# Designing a nanobody against a Flavobacterium HTH protein

The target is a helix-turn-helix (HTH) domain-containing protein from Flavobacterium, possibly a single domain of it. Its modelled binding site combines a largely hydrophobic helical surface, the N-terminus and a strand near the C-terminus.

Target sequence: MDIRIIIKIHDLIKAKRAGNSEDLAERLGISVRTVYNYITFMKTELNAPIAYDSQNKKYNYERECELNFRG

Starting nanobody: QLQLVESGGGLVQPGGSLRLSCEASGFTVSDSIMYWYRQAPGKQRELVAFIDTKGYTYYADSVKGRFTISRDNAKNTVYLQMNSLRPEDTAIYYCAKNRDGDDYPDKYWGKGTPVTVSS

Predicted starting complex, target first:
Amino acid sequence: MDIRIIIKIHDLIKAKRAGNSEDLAERLGISVRTVYNYITFMKTELNAPIAYDSQNKKYNYERECELNFRG
Amino acid sequence: QLQLVESGGGLVQPGGSLRLSCEASGFTVSDSIMYWYRQAPGKQRELVAFIDTKGYTYYADSVKGRFTISRDNAKNTVYLQMNSLRPEDTAIYYCAKNRDGDDYPDKYWGKGTPVTVSS
Repeated sequence: MDIRIIIKIHDLIKAKRAGNSEDLAERLGISVRTVYNYITFMKTELNAPIAYDSQNKKYNYERECELNFRG
Repeated sequence: QLQLVESGGGLVQPGGSLRLSCEASGFTVSDSIMYWYRQAPGKQRELVAFIDTKGYTYYADSVKGRFTISRDNAKNTVYLQMNSLRPEDTAIYYCAKNRDGDDYPDKYWGKGTPVTVSS
């Protein structure tokens, strides 16, 4: 797992530009299964409030999310 | 044989500091994502911090600004520097790494080192 991928997913969701898992996989150069693993990790371990908007077919945050990275 | 051995836990007063160590064998710590988790009595185990193979770090909100994860590749060891300790930091602290082949669901766990913060 690469924190830089987590940061990219977070930034895309925050900007409302994440799309669906296939869009994320293509943009990030990783598999759809790996995208699901990142999303699940962010939701369960990082407590990120990620939900899937089935009407617009995209991931979003249900409330403001701030993640604590250091690089 | 893969092993993770935590040490450095103990009894400390609020406001104090401890440095936890996780000595690894059977793999190279710089080639793996390394995690610290903790579990307080009666609570679920929670992520505290992790460091990736590139040296980027993540921290839980509850420890931000007080805890620092680091590694010493020459000693094949990961550290958790815990400053400004509070009673709510009382827990057993576990070192972990991902299993090969599936990064998310499976981890190897150390046996843990207990930390008690009490006046």

Every structure and binding effect here is computed rather than measured. Residues are numbered sequentially along each chain, not by an antibody scheme.

At the start, binder Y35, F50, Y56 and Y58 cover a patch that includes target I3, F41, L46 and F69. Binder T57 and Y59 pair their backbones with target R70 and N68. All edits are to the binder, each made on the best design so far and judged against it.

1. Problem: Would F50Y hurt the binder's grip? Solution: Yes, it is predicted to weaken binding. Binder F50, in CDR2, rests against target I3 and F41, and the mutant has no reliable pose. The added hydroxyl may be unwelcome among these nonpolar side chains.

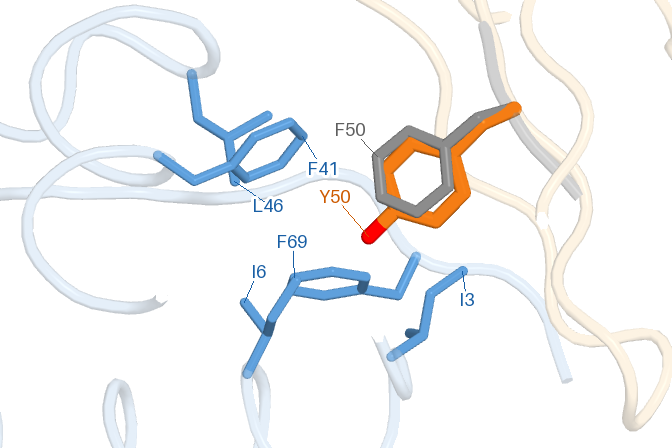
F50Y is laid onto the earlier pose, with the old side chain gray, the new one orange, and target residues, including I3 and F41, blue. Dashes in these pictures mark polar contacts in a single prediction; the discussion ignores those that don't recur across predictions.

2. Problem: Keep or cut Y35I? Solution: Cut; predicted binding worsens. In CDR1, binder Y35 leans on target F41. The mutant cannot be placed with confidence, but a shorter, branched side chain plausibly fails to replace the contact between rings.

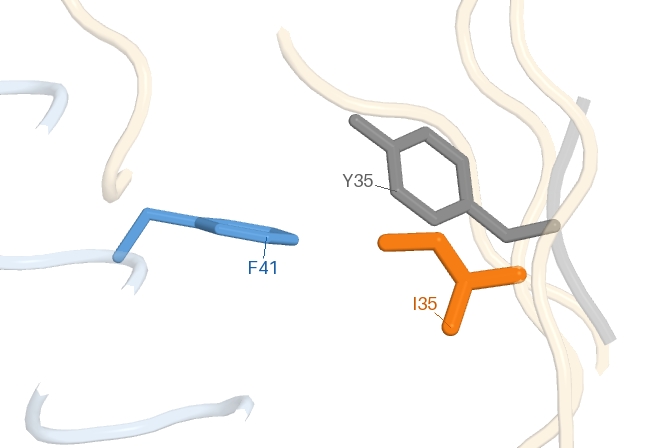
Y35I is shown beside target F41.

3. Problem: Does Y58T+Y104H weaken or strengthen the grip? Solution: It weakens the modelled grip. Binder Y58, in CDR2, lies against target L46, L67, N68 and F69. Binder Y104, in CDR3, touches target F41 and E45 and hydrogen-bonds to target T44. The new contacts are uncertain, and neither edit can be blamed alone.

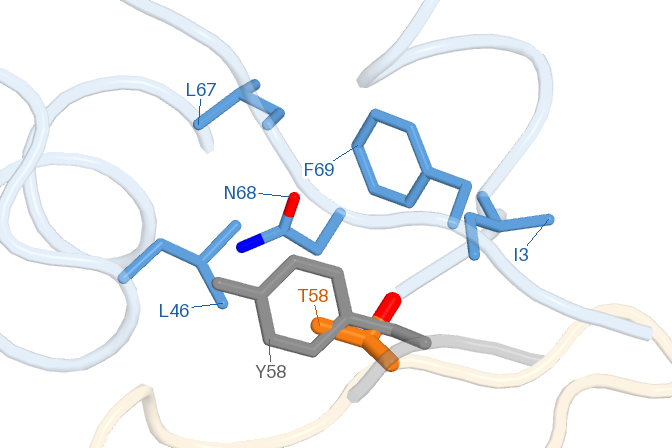
Y58T is shown with target L46, L67, N68 and F69.

4. Problem: Would Y58R hurt binding? Solution: Yes, binding is expected to weaken. No dependable pose emerges. A flexible, charged arginine probably suits target L46 and F69 less well than the tyrosine ring does.

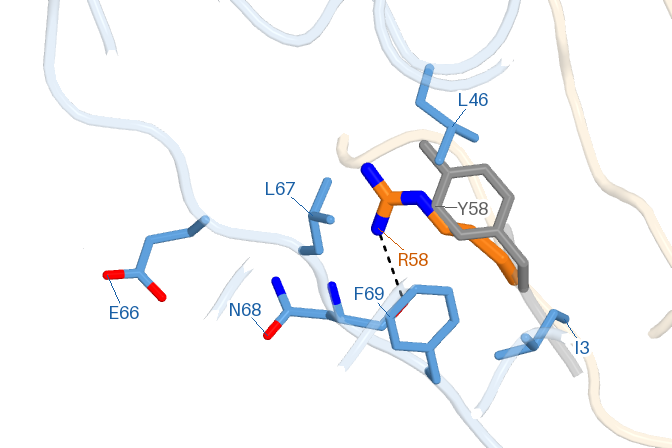
Y58R appears near target L46, E66 and F69.

5. Problem: What is the call on D52Y+Y58P? Solution: Cut; computed binding worsens. Binder D52, in CDR2, touches target I3 and hydrogen-bonds to its backbone, despite the like charge of target D2 nearby. Tyrosine could disrupt that bond, while proline removes the ring at binder position 58 and could distort the strand. Without a trustworthy pose, the cause stays open.

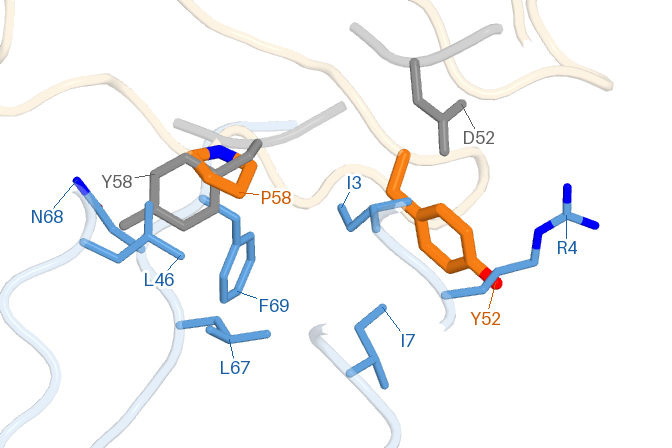
D52Y+Y58P is shown with target I3, R4, L46 and F69.

6. Problem: Does N98D strengthen or weaken the hold? Solution: It is predicted to weaken it. Binder N98, in CDR3, has no stable contact with the target, and the mutant's placement is uncertain, so contacts do not explain the loss.

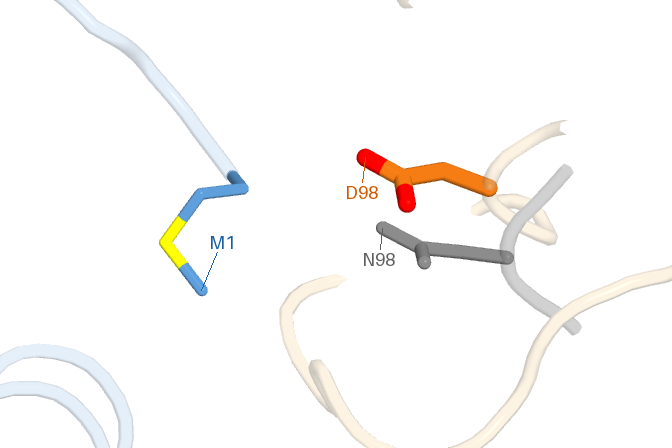
N98D is shown with target M1.

7. Problem: Would D31S+S32N hurt the grip? Solution: No, predicted binding improves, and both edits carry forward. These CDR1 positions make no lasting target contact before or after. The pair removes a negative charge, but the gain is unexplained and cannot be assigned to either edit.

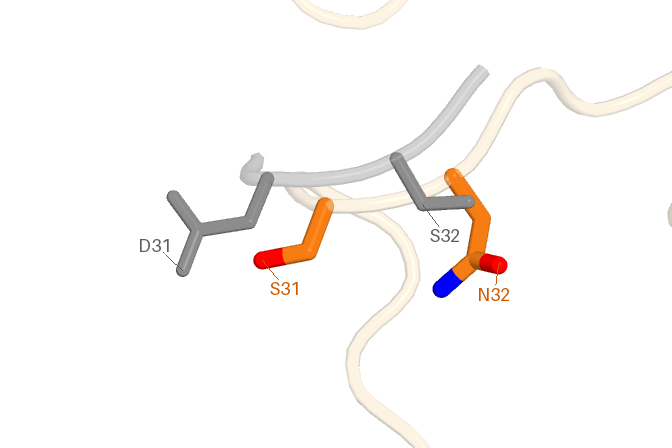
D31S+S32N is shown with no target residue close enough to draw.

8. Problem: Keep or cut Y59Q? Solution: Keep; modelled binding improves, and this becomes the best design so far. In CDR2, glutamine preserves the hydrogen bonds from the binder's backbone to target N68 and gives up tyrosine's contact with target R70. That contact appears dispensable, though why the change helps is unclear.

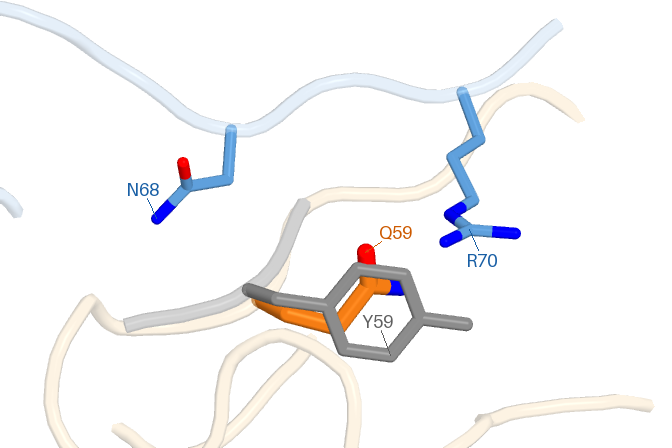
Y59Q appears beside target N68 and R70.

9. Problem: Does K54Y+Y58Q weaken or strengthen binding? Solution: It greatly weakens predicted binding. Binder K54, in CDR2, sits near the like-charged target R4, while binder Y58 covers target L46, L67 and F69. Losing that cover may contribute, but the mutant has no reliable pose and the effects are entangled.

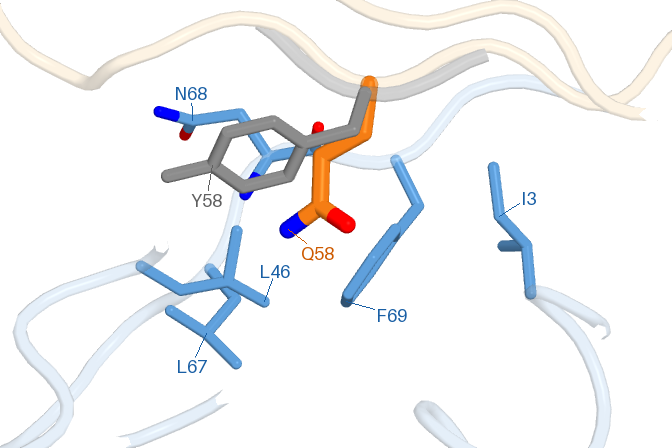
Y58Q is laid onto the earlier pose near target L46, L67 and F69.

10. Problem: Would I33N hurt the hold on the target? Solution: No, it is predicted to improve it greatly, and the edit carries forward. In CDR1, isoleucine rests against target M1, whereas asparagine hydrogen-bonds to that residue's backbone. A small amide probably suits this chain end because it gives a polar backbone group a partner.

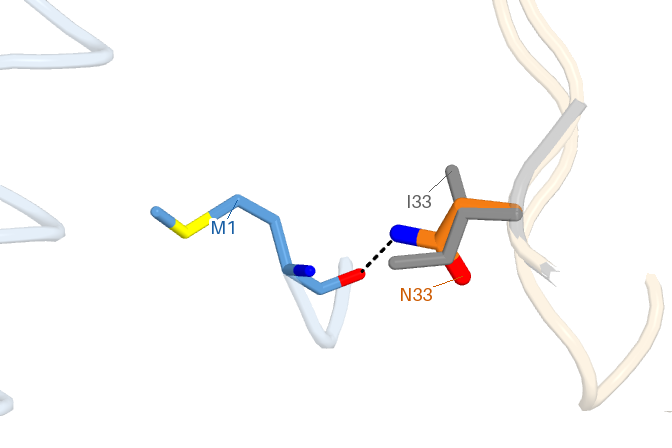
I33N is shown beside target M1.

11. Problem: What is the call on Y58L? Solution: Cut; expected binding worsens. Leucine touches target L46 and F69, just as tyrosine does in the best design so far. Hydrophobic character alone seems insufficient, and the broad, flat ring may fit better.

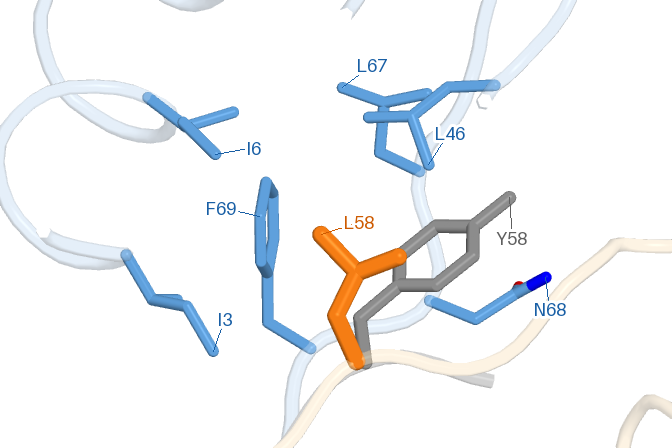
Y58L appears among target I3, I6, L46 and F69.

12. Problem: Does Y58M+D102L strengthen or weaken the grip? Solution: It weakens the computed grip sharply. Methionine reaches target I3, I6, L46 and L67 but loses target F69. In CDR3, binder D102 only grazes target M1, and leucine there finds no stable partner. Binder N33 also gains packing against target M1. Losing the ring's contact may outweigh these additions, although D102L could share the blame.

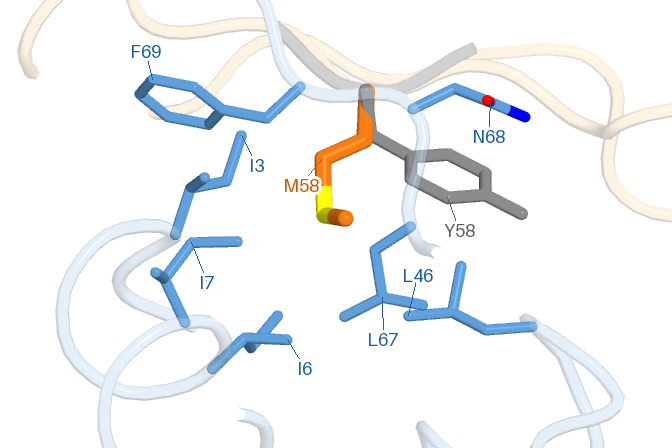
Y58M is shown with target I3, I6, L46, L67 and F69.

13. Problem: Would Q59N hurt binding? Solution: No, predicted binding holds about steady, and binder Q59 stays. Both residues hydrogen-bond to target N68 through their backbone, which likely explains why shortening the side chain matters little.

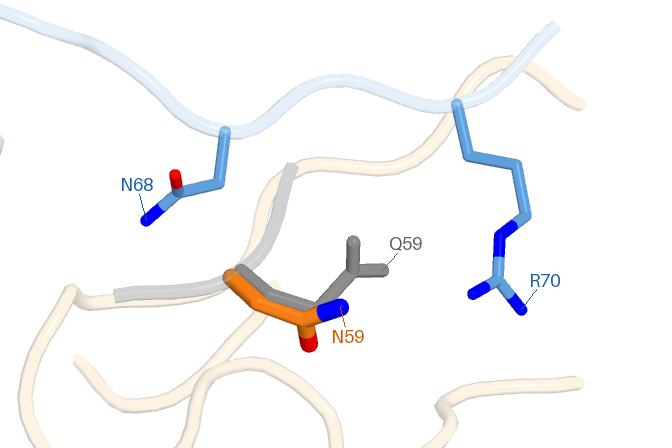
Q59N appears beside target N68 and R70.

14. Problem: Keep or cut K54Y on its own? Solution: Cut; modelled binding is far worse. Tyrosine removes the like-charge pairing with target R4, lies against target D2 and R4, and hydrogen-bonds to the latter. Elsewhere, binder Q59 loses a backbone hydrogen bond to target N68, so the local gains may come at the expense of the wider fit.

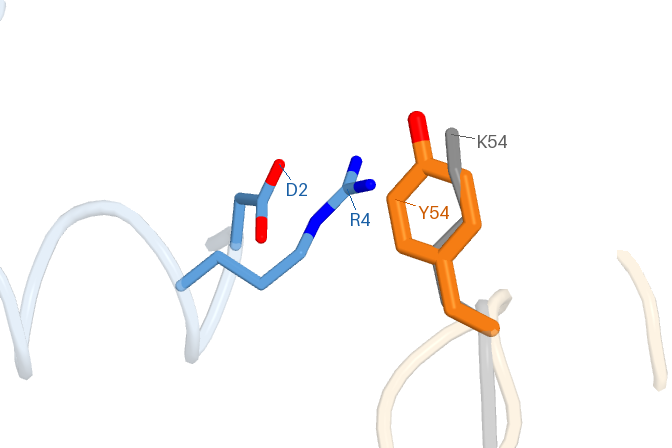
K54Y is shown with target D2 and R4.

15. Problem: Does K54N+T57E weaken or strengthen the hold? Solution: It is expected to weaken it. Asparagine removes lysine's charge but only brushes target D2 and R4. Glutamate, also in CDR2, keeps threonine's backbone bond to target R70. These contacts offer no clear cause.

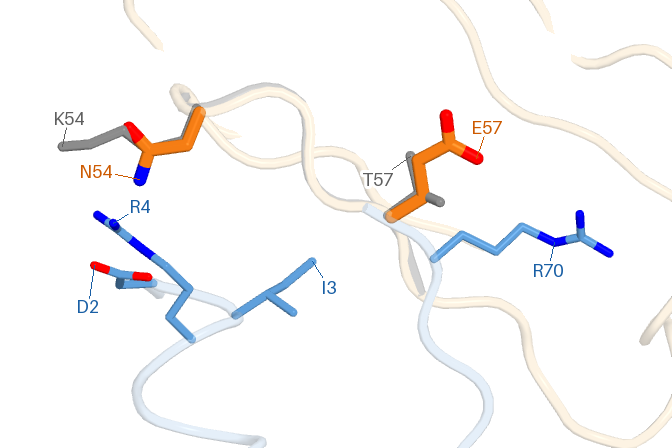
K54N+T57E is shown with target D2, I3, R4 and R70.

16. Problem: Would K54W hurt the grip? Solution: Yes, predicted binding falls steeply. Tryptophan hydrogen-bonds to target D2 and rests on target R4, and binder N33 gains packing against target M1. The new contacts do not account for the loss; perhaps lysine's flexibility, or its charge near target D2, is worth more.

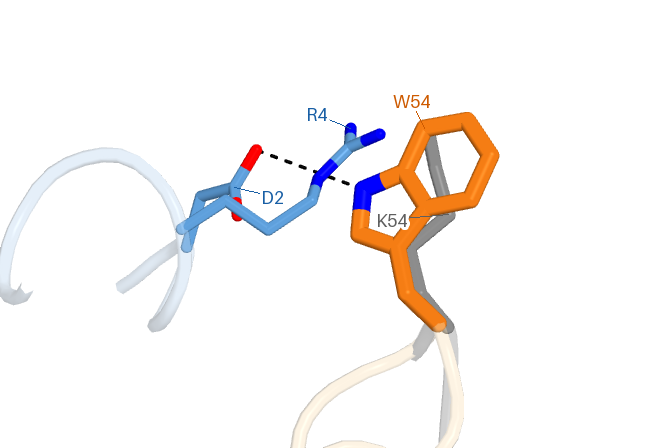
K54W appears beside target D2 and R4.

17. Problem: What is the call on K54Y+Q59Y? Solution: Cut; computed binding worsens. Binder Y54 lies against target D2 and R4, binder Y59 keeps the bonds to target N68 and regains target R70, and binder Y58 picks up target L67. The loss is milder than with K54Y alone, suggesting that the best residue at position 59 depends on its surroundings.

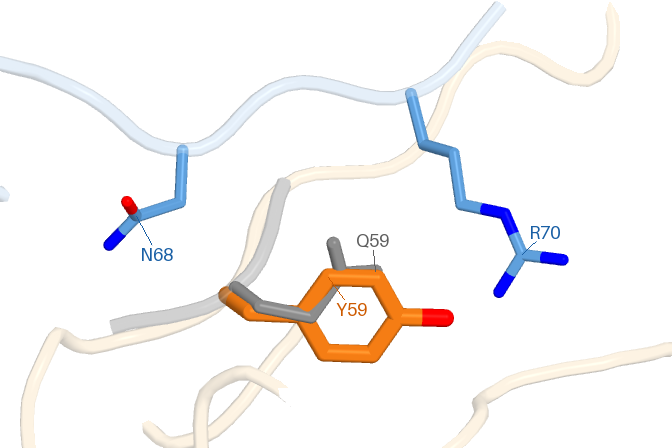
Q59Y is shown with target N68 and R70.

18. Problem: Does K54Y+T57E strengthen or weaken binding? Solution: It greatly weakens predicted binding. Tyrosine again meets target D2 and R4, and glutamate preserves the backbone bond to target R70. K54Y alone is already very costly, and T57E does not rescue it.

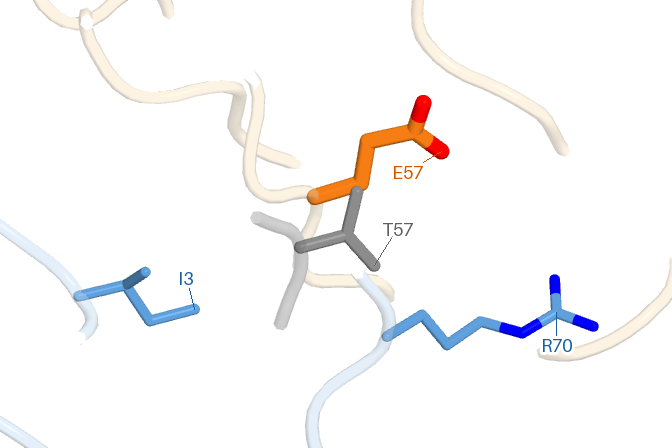
T57E appears with target I3 and R70.

The best design overall is mutant 10, carrying D31S+S32N+I33N+Y59Q. It has a confidently modelled interface and is predicted to bind far better than the start.

Final sequence: QLQLVESGGGLVQPGGSLRLSCEASGFTVSSNNMYWYRQAPGKQRELVAFIDTKGYTYQADSVKGRFTISRDNAKNTVYLQMNSLRPEDTAIYYCAKNRDGDDYPDKYWGKGTPVTVSS

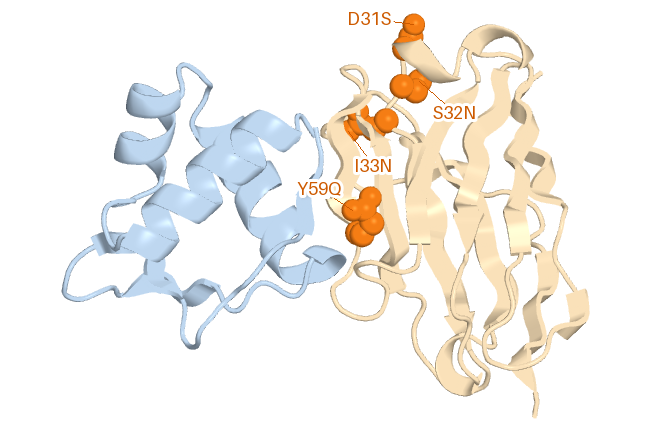
The final complex shows the target in pale blue, the binder in pale orange, and side chains that differ from the start as orange spheres.

Against this target, the predictions favor an aromatic core: binder Y35 on target F41, binder F50 on target I3 and F41, and binder Y58 on target L46 and F69. Around it, they favor asparagine at binder position 33, bonding to the backbone of target M1, along with the binder pair S31 and N32. Binder positions 57 and 59 hold the target strand through their backbones, with glutamine or asparagine serving about equally at 59. Binder Y37, D52 and K64 add hydrogen bonds to target E45, I3 and N68 respectively, and binder Y56 adds packing, though none of these is tested alone.

The predictions disfavor replacing the rings at binder positions 35 and 58, adding a hydroxyl at 50, or placing aspartate at 98. They also favor keeping binder K54 despite its like-charged neighbor, and especially avoiding tyrosine or tryptophan there.